# Refining a nanobody against a PadR regulator

The starting design is a 115-residue nanobody that sits against both a helical patch and a pair of strands on its target, a PadR family transcriptional regulator from Bacteroidota. Every structure and outcome here reflects a computer's prediction of the interface, and none comes from an experiment.

The target, which may be one domain of the full protein: MKNEFLKNWETQLKKGLLPYFVLRALEGQERYGYELIQHLKDDFNTEVTESTMYPLLTRLQKEELLVSKWIEQPTGIPRKYYYISDHGRANLAEMKKSIDENLTK

The starting nanobody: QVQLQESGGGLVQAGGSLRLSCAASGSIADVELITWYRQAPGKQREWVATMMDDGGTKYASSVEGRFTLSRDNAKNTVYLQMNSLKPEDTAVYYCNLLYQMKQYWGQGTQVTVSS

The two are predicted to dock like this:
């Protein structure tokens, strides 16, 4: 059982790691926003709302770490998919290195 | 929280025109998708038209060339111009906005096209 201090600490830790988790989720394949939310929950034990995810995706796109495209669907209504950019891949590599050097032994 | 209200429906003769409006309670400048659906009695709701945040538009084949989407960000309103109306266009028309990855629906407006 985690006490209140540990719960708060984990919450702050995960918030700081959200950009890393998003880039990791996009490293192998493109995803639309709902898939990203589910992927963070399923693979990184991190629950985020749309109100948290949307500003994060907007910021990462402004930083050119990811791009988005409207992809046609069989229903006729396009879906916005997010893709990690080459710049995003380079930054992800530096983030992995920073984590290895400073946070794990 | 965005609230939507459709208006502009009514009874019109085949070949006529109507303009539907979808008024939003807040800014639509950052809306990702603007979509119109319609539902005729006894049928499933069907897609009619979509405008993307890059300005692109797409239309169902049954309405292409006859219907036109537009928006007025200053009035927070989306329009569907419907020309050359046919009896098969009779339905309740619904406005849908995708904003911050959430969908918002209006209550619908009835369009009836008499033969």
């Amino acid at each position: 059982m985690k006490n209140e201090f540990l719960k708060n600490w984990e919450t702050q830790l995960k918030k700081g790691l959200l950009p890393y988790f998003v880039l990791r989720a996009l490293e192998g394949q493109e995803r639309y926003g709902y898939e990203l939310i589910q992927h963070l929950k399923d693979d990184f034990n991190t629950e985020v709302t749309e109100s948290t995810m949307y500003p994060l995706l907007t910021r990462l796109q402004k930083e050119e770490l990811l791009v988005s495209k409207w992809i046609e669907q069989p229903t006729g209504i396009p879906r916005k998919y997010y893709y990690i950019s080459d710049h995003g891949r380079a930054n992800l590599a530096e983030m992995k290195k920073s984590i290895d050097e400073n946070l794990t032994k | 929280q965005v609230q939507l209200q459709e208006s502009g429906g009514g009874l019109v003769q085949a070949g006529g025109s109507l303009r539907l409006s979808c008024a939003a309670s807040g800014s639509i400048a950052d809306v990702e998708l603007i979509t119109w659906y319609r539902q005729a009695p006894g049928k499933q709701r069907e897609w009619v038209a979509t405008m993307m945040d890059d300005g692109g538009t797409k239309y169902a084949s049954s309405v292409e060339g006859r219907f036109t989407l537009s928006r007025d960000n200053a009035k927070n309103t989306v329009y569907l111009q419907m020309n050359s109306l046919k009896p098969e266009d009779t339905a309740v028309y619904y406005c849908n906005l995708l904003y911050q990855m959430k969908q918002y629906w209006g209550q619908g407006t009835q369009v009836t096209v008499s033969s």

Residues are numbered sequentially along each chain, without an antibody numbering scheme. On the helices, the binder's CDR3 loop places Gln100 against target Tyr54, and Met101 against Gly33, Glu50, Met53 and Tyr54. On the strands, binder Glu32, Leu33, Met52 and Asp53 gather around target Trp70, while binder Tyr37, Trp47, Thr50 and Met52 cover the target's stretch from Gly76 to Pro78. Salt bridges join binder Asp53 to target Lys80, and binder Lys58 to target Glu72.

Each design makes one replacement in the binder and is compared with the baseline, the best design up to that point.

## 1. What does histidine do at position 100?

Gln100→His is predicted to boost binding, and this design becomes the baseline. Both side chains rest against target Tyr54, so this CDR3 position gains no new partner. Histidine's flat ring may lie against the tyrosine ring more favorably than a flexible glutamine does, though the contacts alone do not establish that.

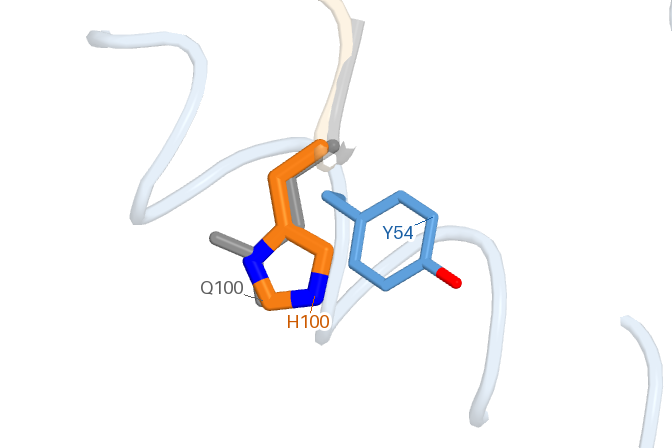
Gln100→His beside target Tyr54, with the old side chain in gray, the new one in orange and the target in blue. These views use one predicted model apiece and draw its polar contacts as dashes; the text goes by what most predictions agree on, which may be fewer bonds.

## 2. How does isoleucine fare at position 58?

Lys58→Ile is expected to reduce affinity, so lysine stays. In the baseline, this CDR2 lysine lies against target Glu72 and Pro78 and pairs its charge with Glu72. Isoleucine touches only Pro78. Elsewhere, binder Leu33 gains contact with Pro78, while binder Lys102 leaves target Glu50. Losing all contact with Glu72 is a plausible cause of the decline.

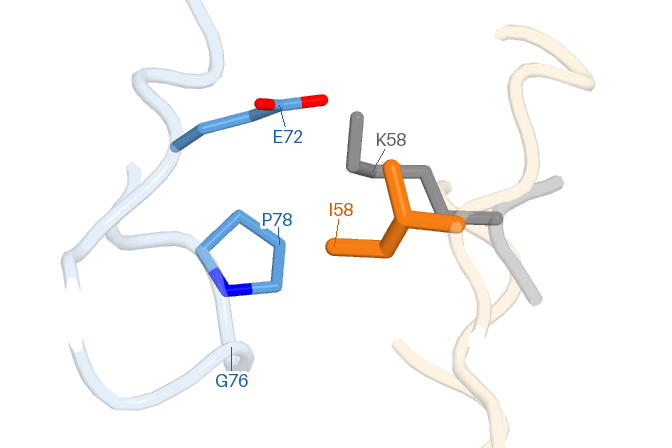
Lys58→Ile with target Glu72, Gly76 and Pro78.

## 3. What happens with lysine at position 100?

His100→Lys leaves predicted binding about the same, and the baseline keeps histidine. Lysine also leans on target Tyr54. Its long chain and positive tip can both interact well with an aromatic face, which may let it match histidine without having a ring.

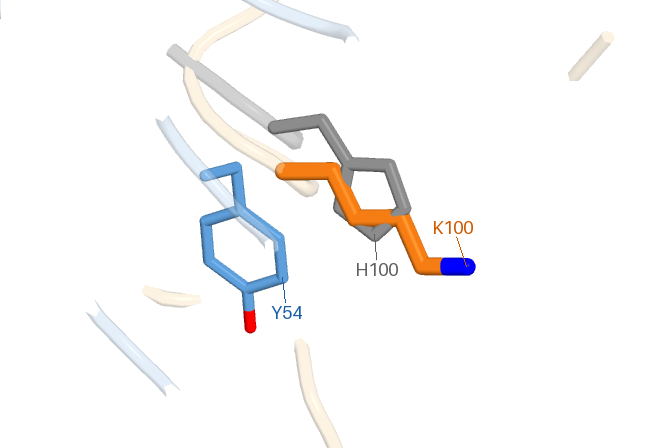
His100→Lys next to target Tyr54.

## 4. What does serine do at position 29?

Ala29→Ser makes no appreciable difference to expected affinity and is not carried forward. Neither residue at this CDR1 position has a lasting contact with the target, so the added hydroxyl appears to have no partner across the interface.

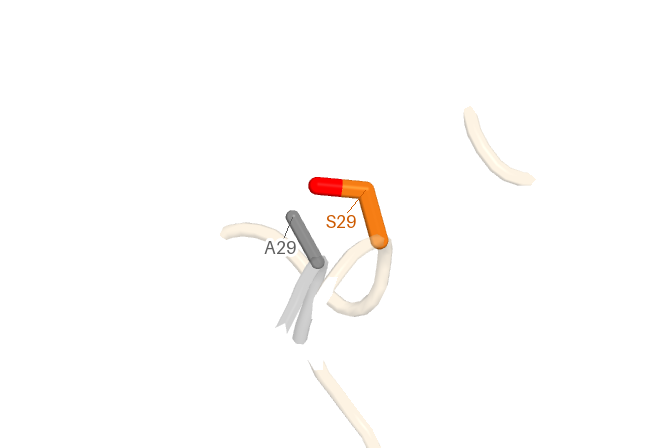
Ala29→Ser, with no target residue near enough to draw.

## 5. How does phenylalanine fare at position 52?

Met52→Phe is predicted to diminish binding sharply, so methionine remains. In the baseline, this CDR2 residue nestles against target Trp70 and Pro78. With phenylalanine, the binder cannot be placed reliably, leaving no new contacts to interpret. One possibility is that methionine bends to fit a space that a broad, rigid ring cannot occupy.

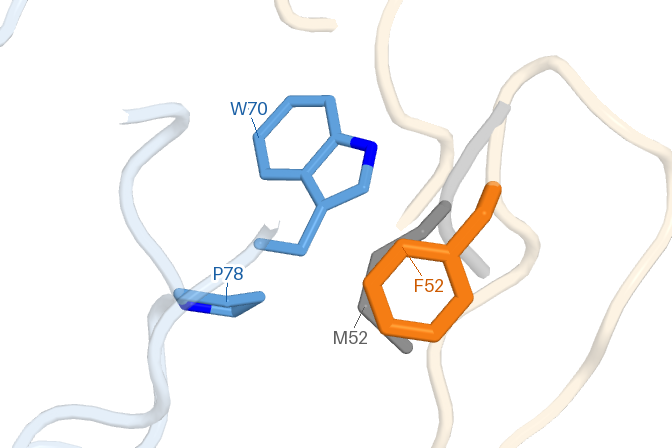
Met52→Phe with target Trp70 and Pro78.

## 6. What happens with leucine at position 58?

With Lys58→Leu, the design is expected to bind about as well as the baseline, which stays unchanged. Leucine cannot form the salt bridge, yet it still touches both target Glu72 and Pro78. Set beside the isoleucine result, this suggests that reaching Glu72 matters more than pairing with its charge.

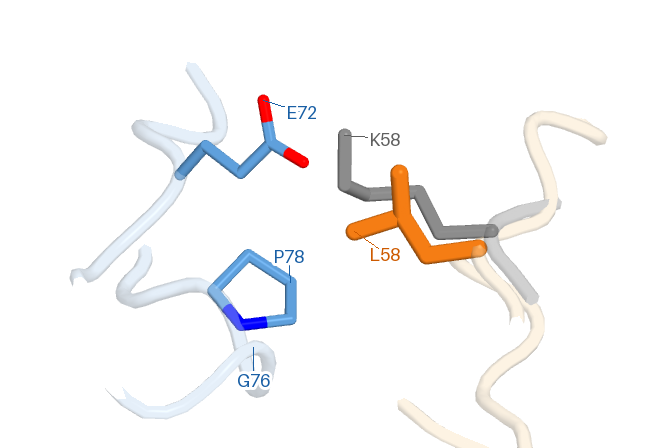
Lys58→Leu near target Glu72, Gly76 and Pro78.

## 7. What does leucine do at position 101?

Met101→Leu is expected to enhance affinity, and it joins His100 in the baseline. At this CDR3 position, leucine keeps methionine's contacts with target Glu50, Met53 and Tyr54, although it misses Gly33 in this design. No added contact explains the gain. Leucine is similarly hydrophobic but less flexible, so it may give up less freedom when it settles against the helices.

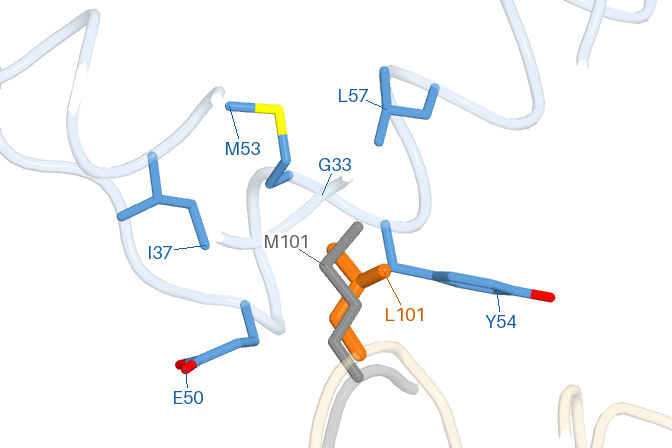
Met101→Leu among target Gly33, Ile37, Glu50, Met53, Tyr54 and Leu57.

## 8. How does tyrosine fare at position 50?

Thr50→Tyr is predicted to boost binding greatly and is carried into the baseline. The small CDR2 threonine only grazes target Ile77 and Pro78. Tyrosine lies against both and forms a hydrogen bond to the backbone of target Gly76.

Its neighbors adjust too. Binder Leu33 reaches Pro78, binder Trp47 forms a hydrogen bond to the backbone of target Thr75, and binder Lys58 lets go of Pro78. The larger side chain probably fills a gap and seats this part of the target more snugly.

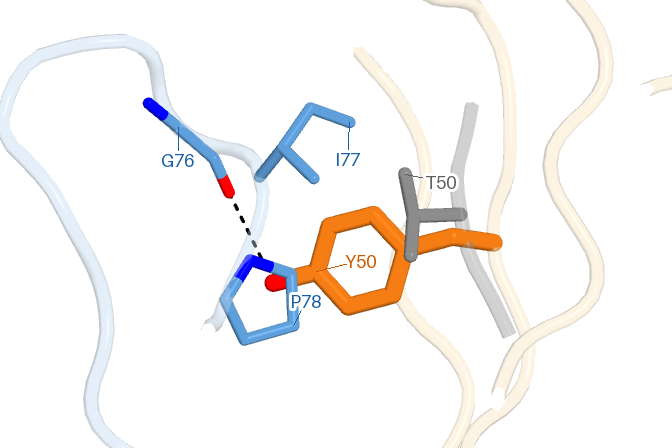
Thr50→Tyr alongside target Gly76, Ile77 and Pro78.

## 9. What happens with asparagine at position 54?

Predicted affinity holds roughly steady with Asp54→Asn, and aspartate stays. Either CDR2 residue merely brushes target Trp70, so the charge seems unimportant. Meanwhile, binder Asp30 picks up target Tyr54, and binder Tyr50 loses its Gly76 hydrogen bond and its Ile77 contact. That cautions against crediting tyrosine's benefit to the hydrogen bond alone.

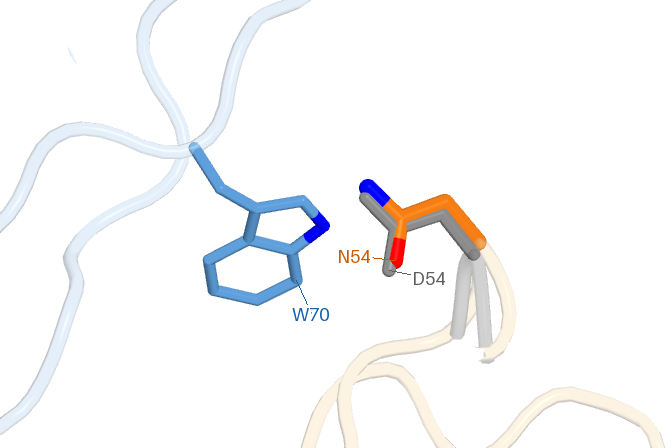
Asp54→Asn beside target Trp70.

## 10. What does histidine do at position 33?

The Leu33→His design is expected to be a much weaker binder and is set aside. This CDR1 leucine spans target Trp70 and Pro78, whereas histidine retains only Trp70. Binder Met52 also loses Pro78, and binder Trp47 and Tyr50 lose their hydrogen bonds to the target backbone. A polar ring seems to fit this hydrophobic cluster poorly and to unsettle its neighbors.

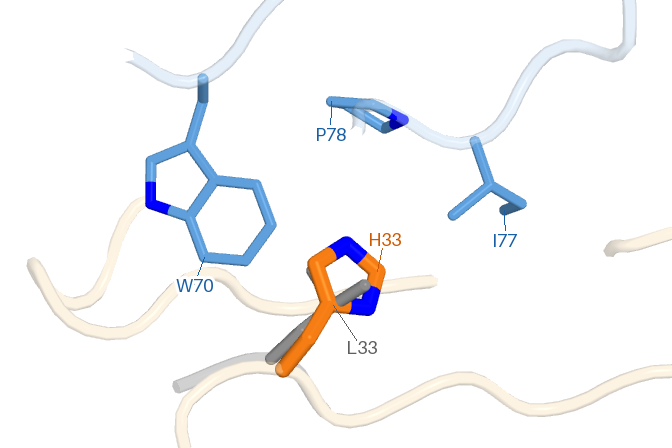
Leu33→His with target Trp70, Ile77 and Pro78.

## 11. How does isoleucine fare at position 57?

Thr57→Ile has essentially no effect on predicted binding, so threonine remains. Neither side chain at this CDR2 position engages the target consistently. Elsewhere, binder Asp54 settles against target Trp70 and binder Trp47 loses its hydrogen bond to Thr75, shifts that may be minor or may offset each other.

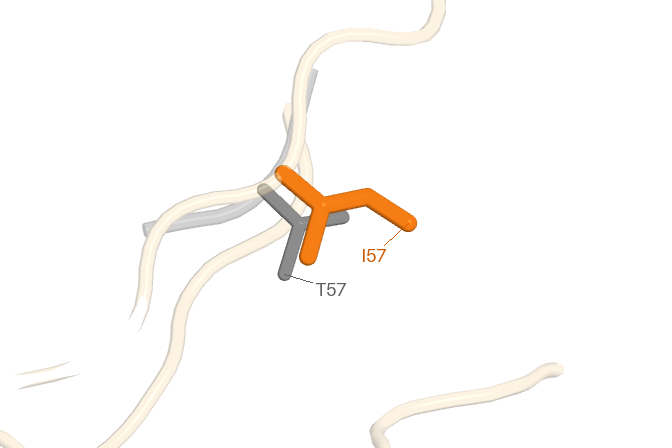
Thr57→Ile, with no target residue close enough to show.

## 12. What happens with tyrosine at position 58?

Lys58→Tyr is predicted to diminish binding, and the baseline keeps lysine. The salt bridge to target Glu72 disappears, and tyrosine finds no stable contact in its place. Binder Glu32 also loses target Tyr54, and binder Leu33 loses Pro78. As with isoleucine, the decline accompanies a side chain that no longer meets Glu72.

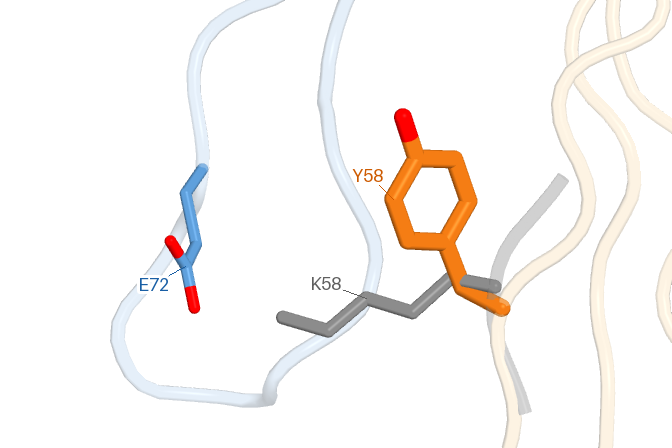
Lys58→Tyr near target Glu72.

## 13. What does glutamate do at position 50?

Tyr50→Glu is expected to reduce affinity severely, so tyrosine stays. The replacement removes the side chain that covers target Ile77 and Pro78 and bonds to Gly76, and no dependable arrangement of the complex emerges. A likely reason is that burying a negative charge against these nonpolar residues strips away its water with little in return.

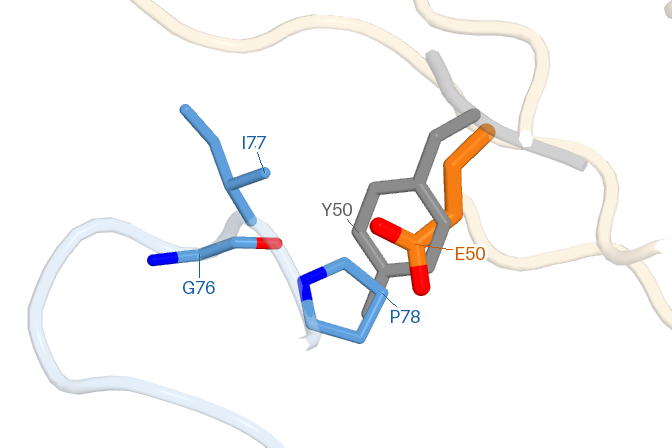
Tyr50→Glu with target Gly76, Ile77 and Pro78.

## 14. How does serine fare at position 100?

With His100→Ser, the design is expected to be a weaker binder, and histidine is retained. Serine still touches target Tyr54, as every residue tried here does, so the contacts do not explain the difference. It may simply cover less of the ring than histidine or lysine can.

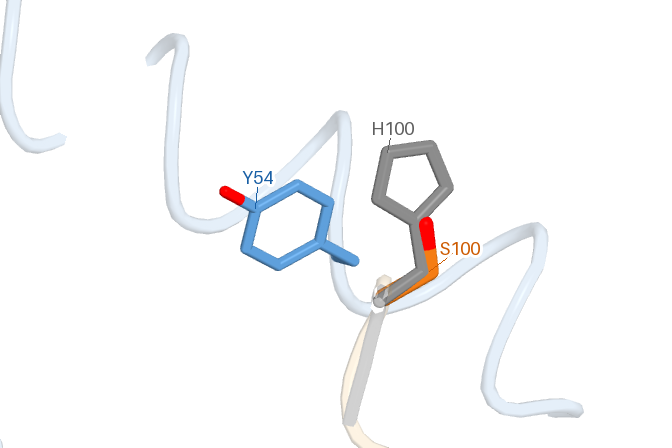
His100→Ser next to target Tyr54.

## 15. What happens with arginine at position 101?

Leu101→Arg is predicted to diminish binding greatly and is not kept. In the current baseline, leucine sits against target Gly33, Glu50, Met53 and Tyr54. Arginine keeps only Glu50 and adds Tyr34. Binder Glu32 also loses Tyr54, and binder Trp47 loses its hold on Thr75 and Gly76. Despite the nearby glutamate, this site appears to prefer a compact hydrophobic group to a long, positively charged one.

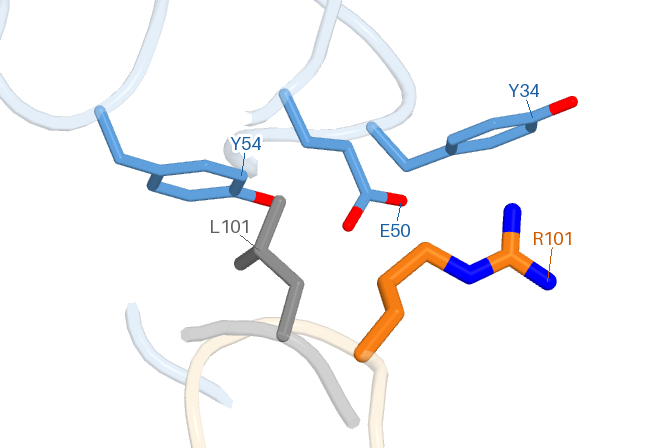
Leu101→Arg with target Tyr34, Glu50 and Tyr54, the old binder overlaid on the new pose.

## 16. What does histidine do at position 101?

Leu101→His is expected to reduce affinity by a wide margin, so leucine remains. Histidine touches target Tyr54 and forms a hydrogen bond with it, but gives up Gly33, Glu50 and Met53. Binder Glu32 loses Tyr54, binder Lys102 loses Glu50, and binder Trp47 loses its bond to Thr75. The new hydrogen bond apparently cannot make up for leucine's broader fit.

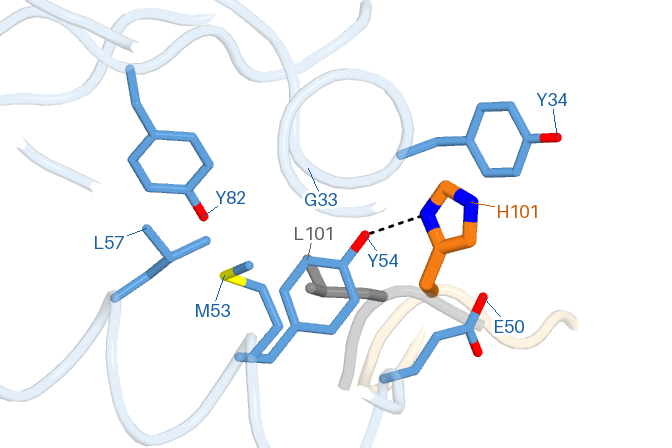
Leu101→His among target Gly33, Tyr34, Glu50, Met53, Tyr54, Leu57 and Tyr82.

## The resulting design

The best design overall combines Thr50→Tyr, Gln100→His and Met101→Leu. It is expected to be a much stronger binder than the starting nanobody, and its interface is predicted with confidence.

Its sequence: QVQLQESGGGLVQAGGSLRLSCAASGSIADVELITWYRQAPGKQREWVAYMMDDGGTKYASSVEGRFTLSRDNAKNTVYLQMNSLKPEDTAVYYCNLLYHLKQYWGQGTQVTVSS

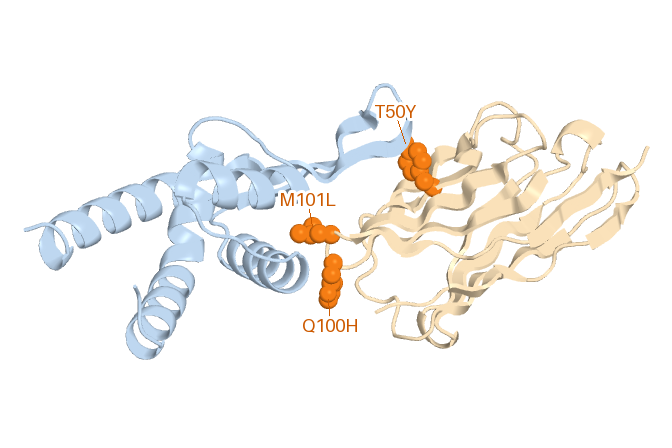
The whole final complex, with the target in pale blue, the binder in pale orange and the side chains that differ from the start as orange spheres.

## What this target wants from a binder

Around target Trp70, Ile77 and Pro78, the predictions favor a closely fitted, largely hydrophobic surface built from binder Leu33, Tyr50 and Met52. Tyrosine at 50 brings the largest predicted gain, but rings are not welcome everywhere. Histidine at 33 and phenylalanine at 52 are strongly disfavored, as is glutamate at 50.

On the helices, the predictions favor compact, nonpolar leucine at binder position 101, ahead of methionine and far ahead of arginine or histidine. At position 100, histidine or lysine suits target Tyr54, while glutamine and serine do less well.

Binder position 58 fares best with a side chain that reaches target Glu72, as lysine and leucine do and isoleucine and tyrosine do not. The final model also has binder Trp47 holding target Thr75 through Ile77, and binder Glu32 and Asp53 pairing with target Lys80, although no replacement tests these residues. The replacements at binder positions 29, 54 and 57 matter little. Overall, the predictions favor filling space at the two nonpolar patches and avoiding charged or polar replacements that break up that fit.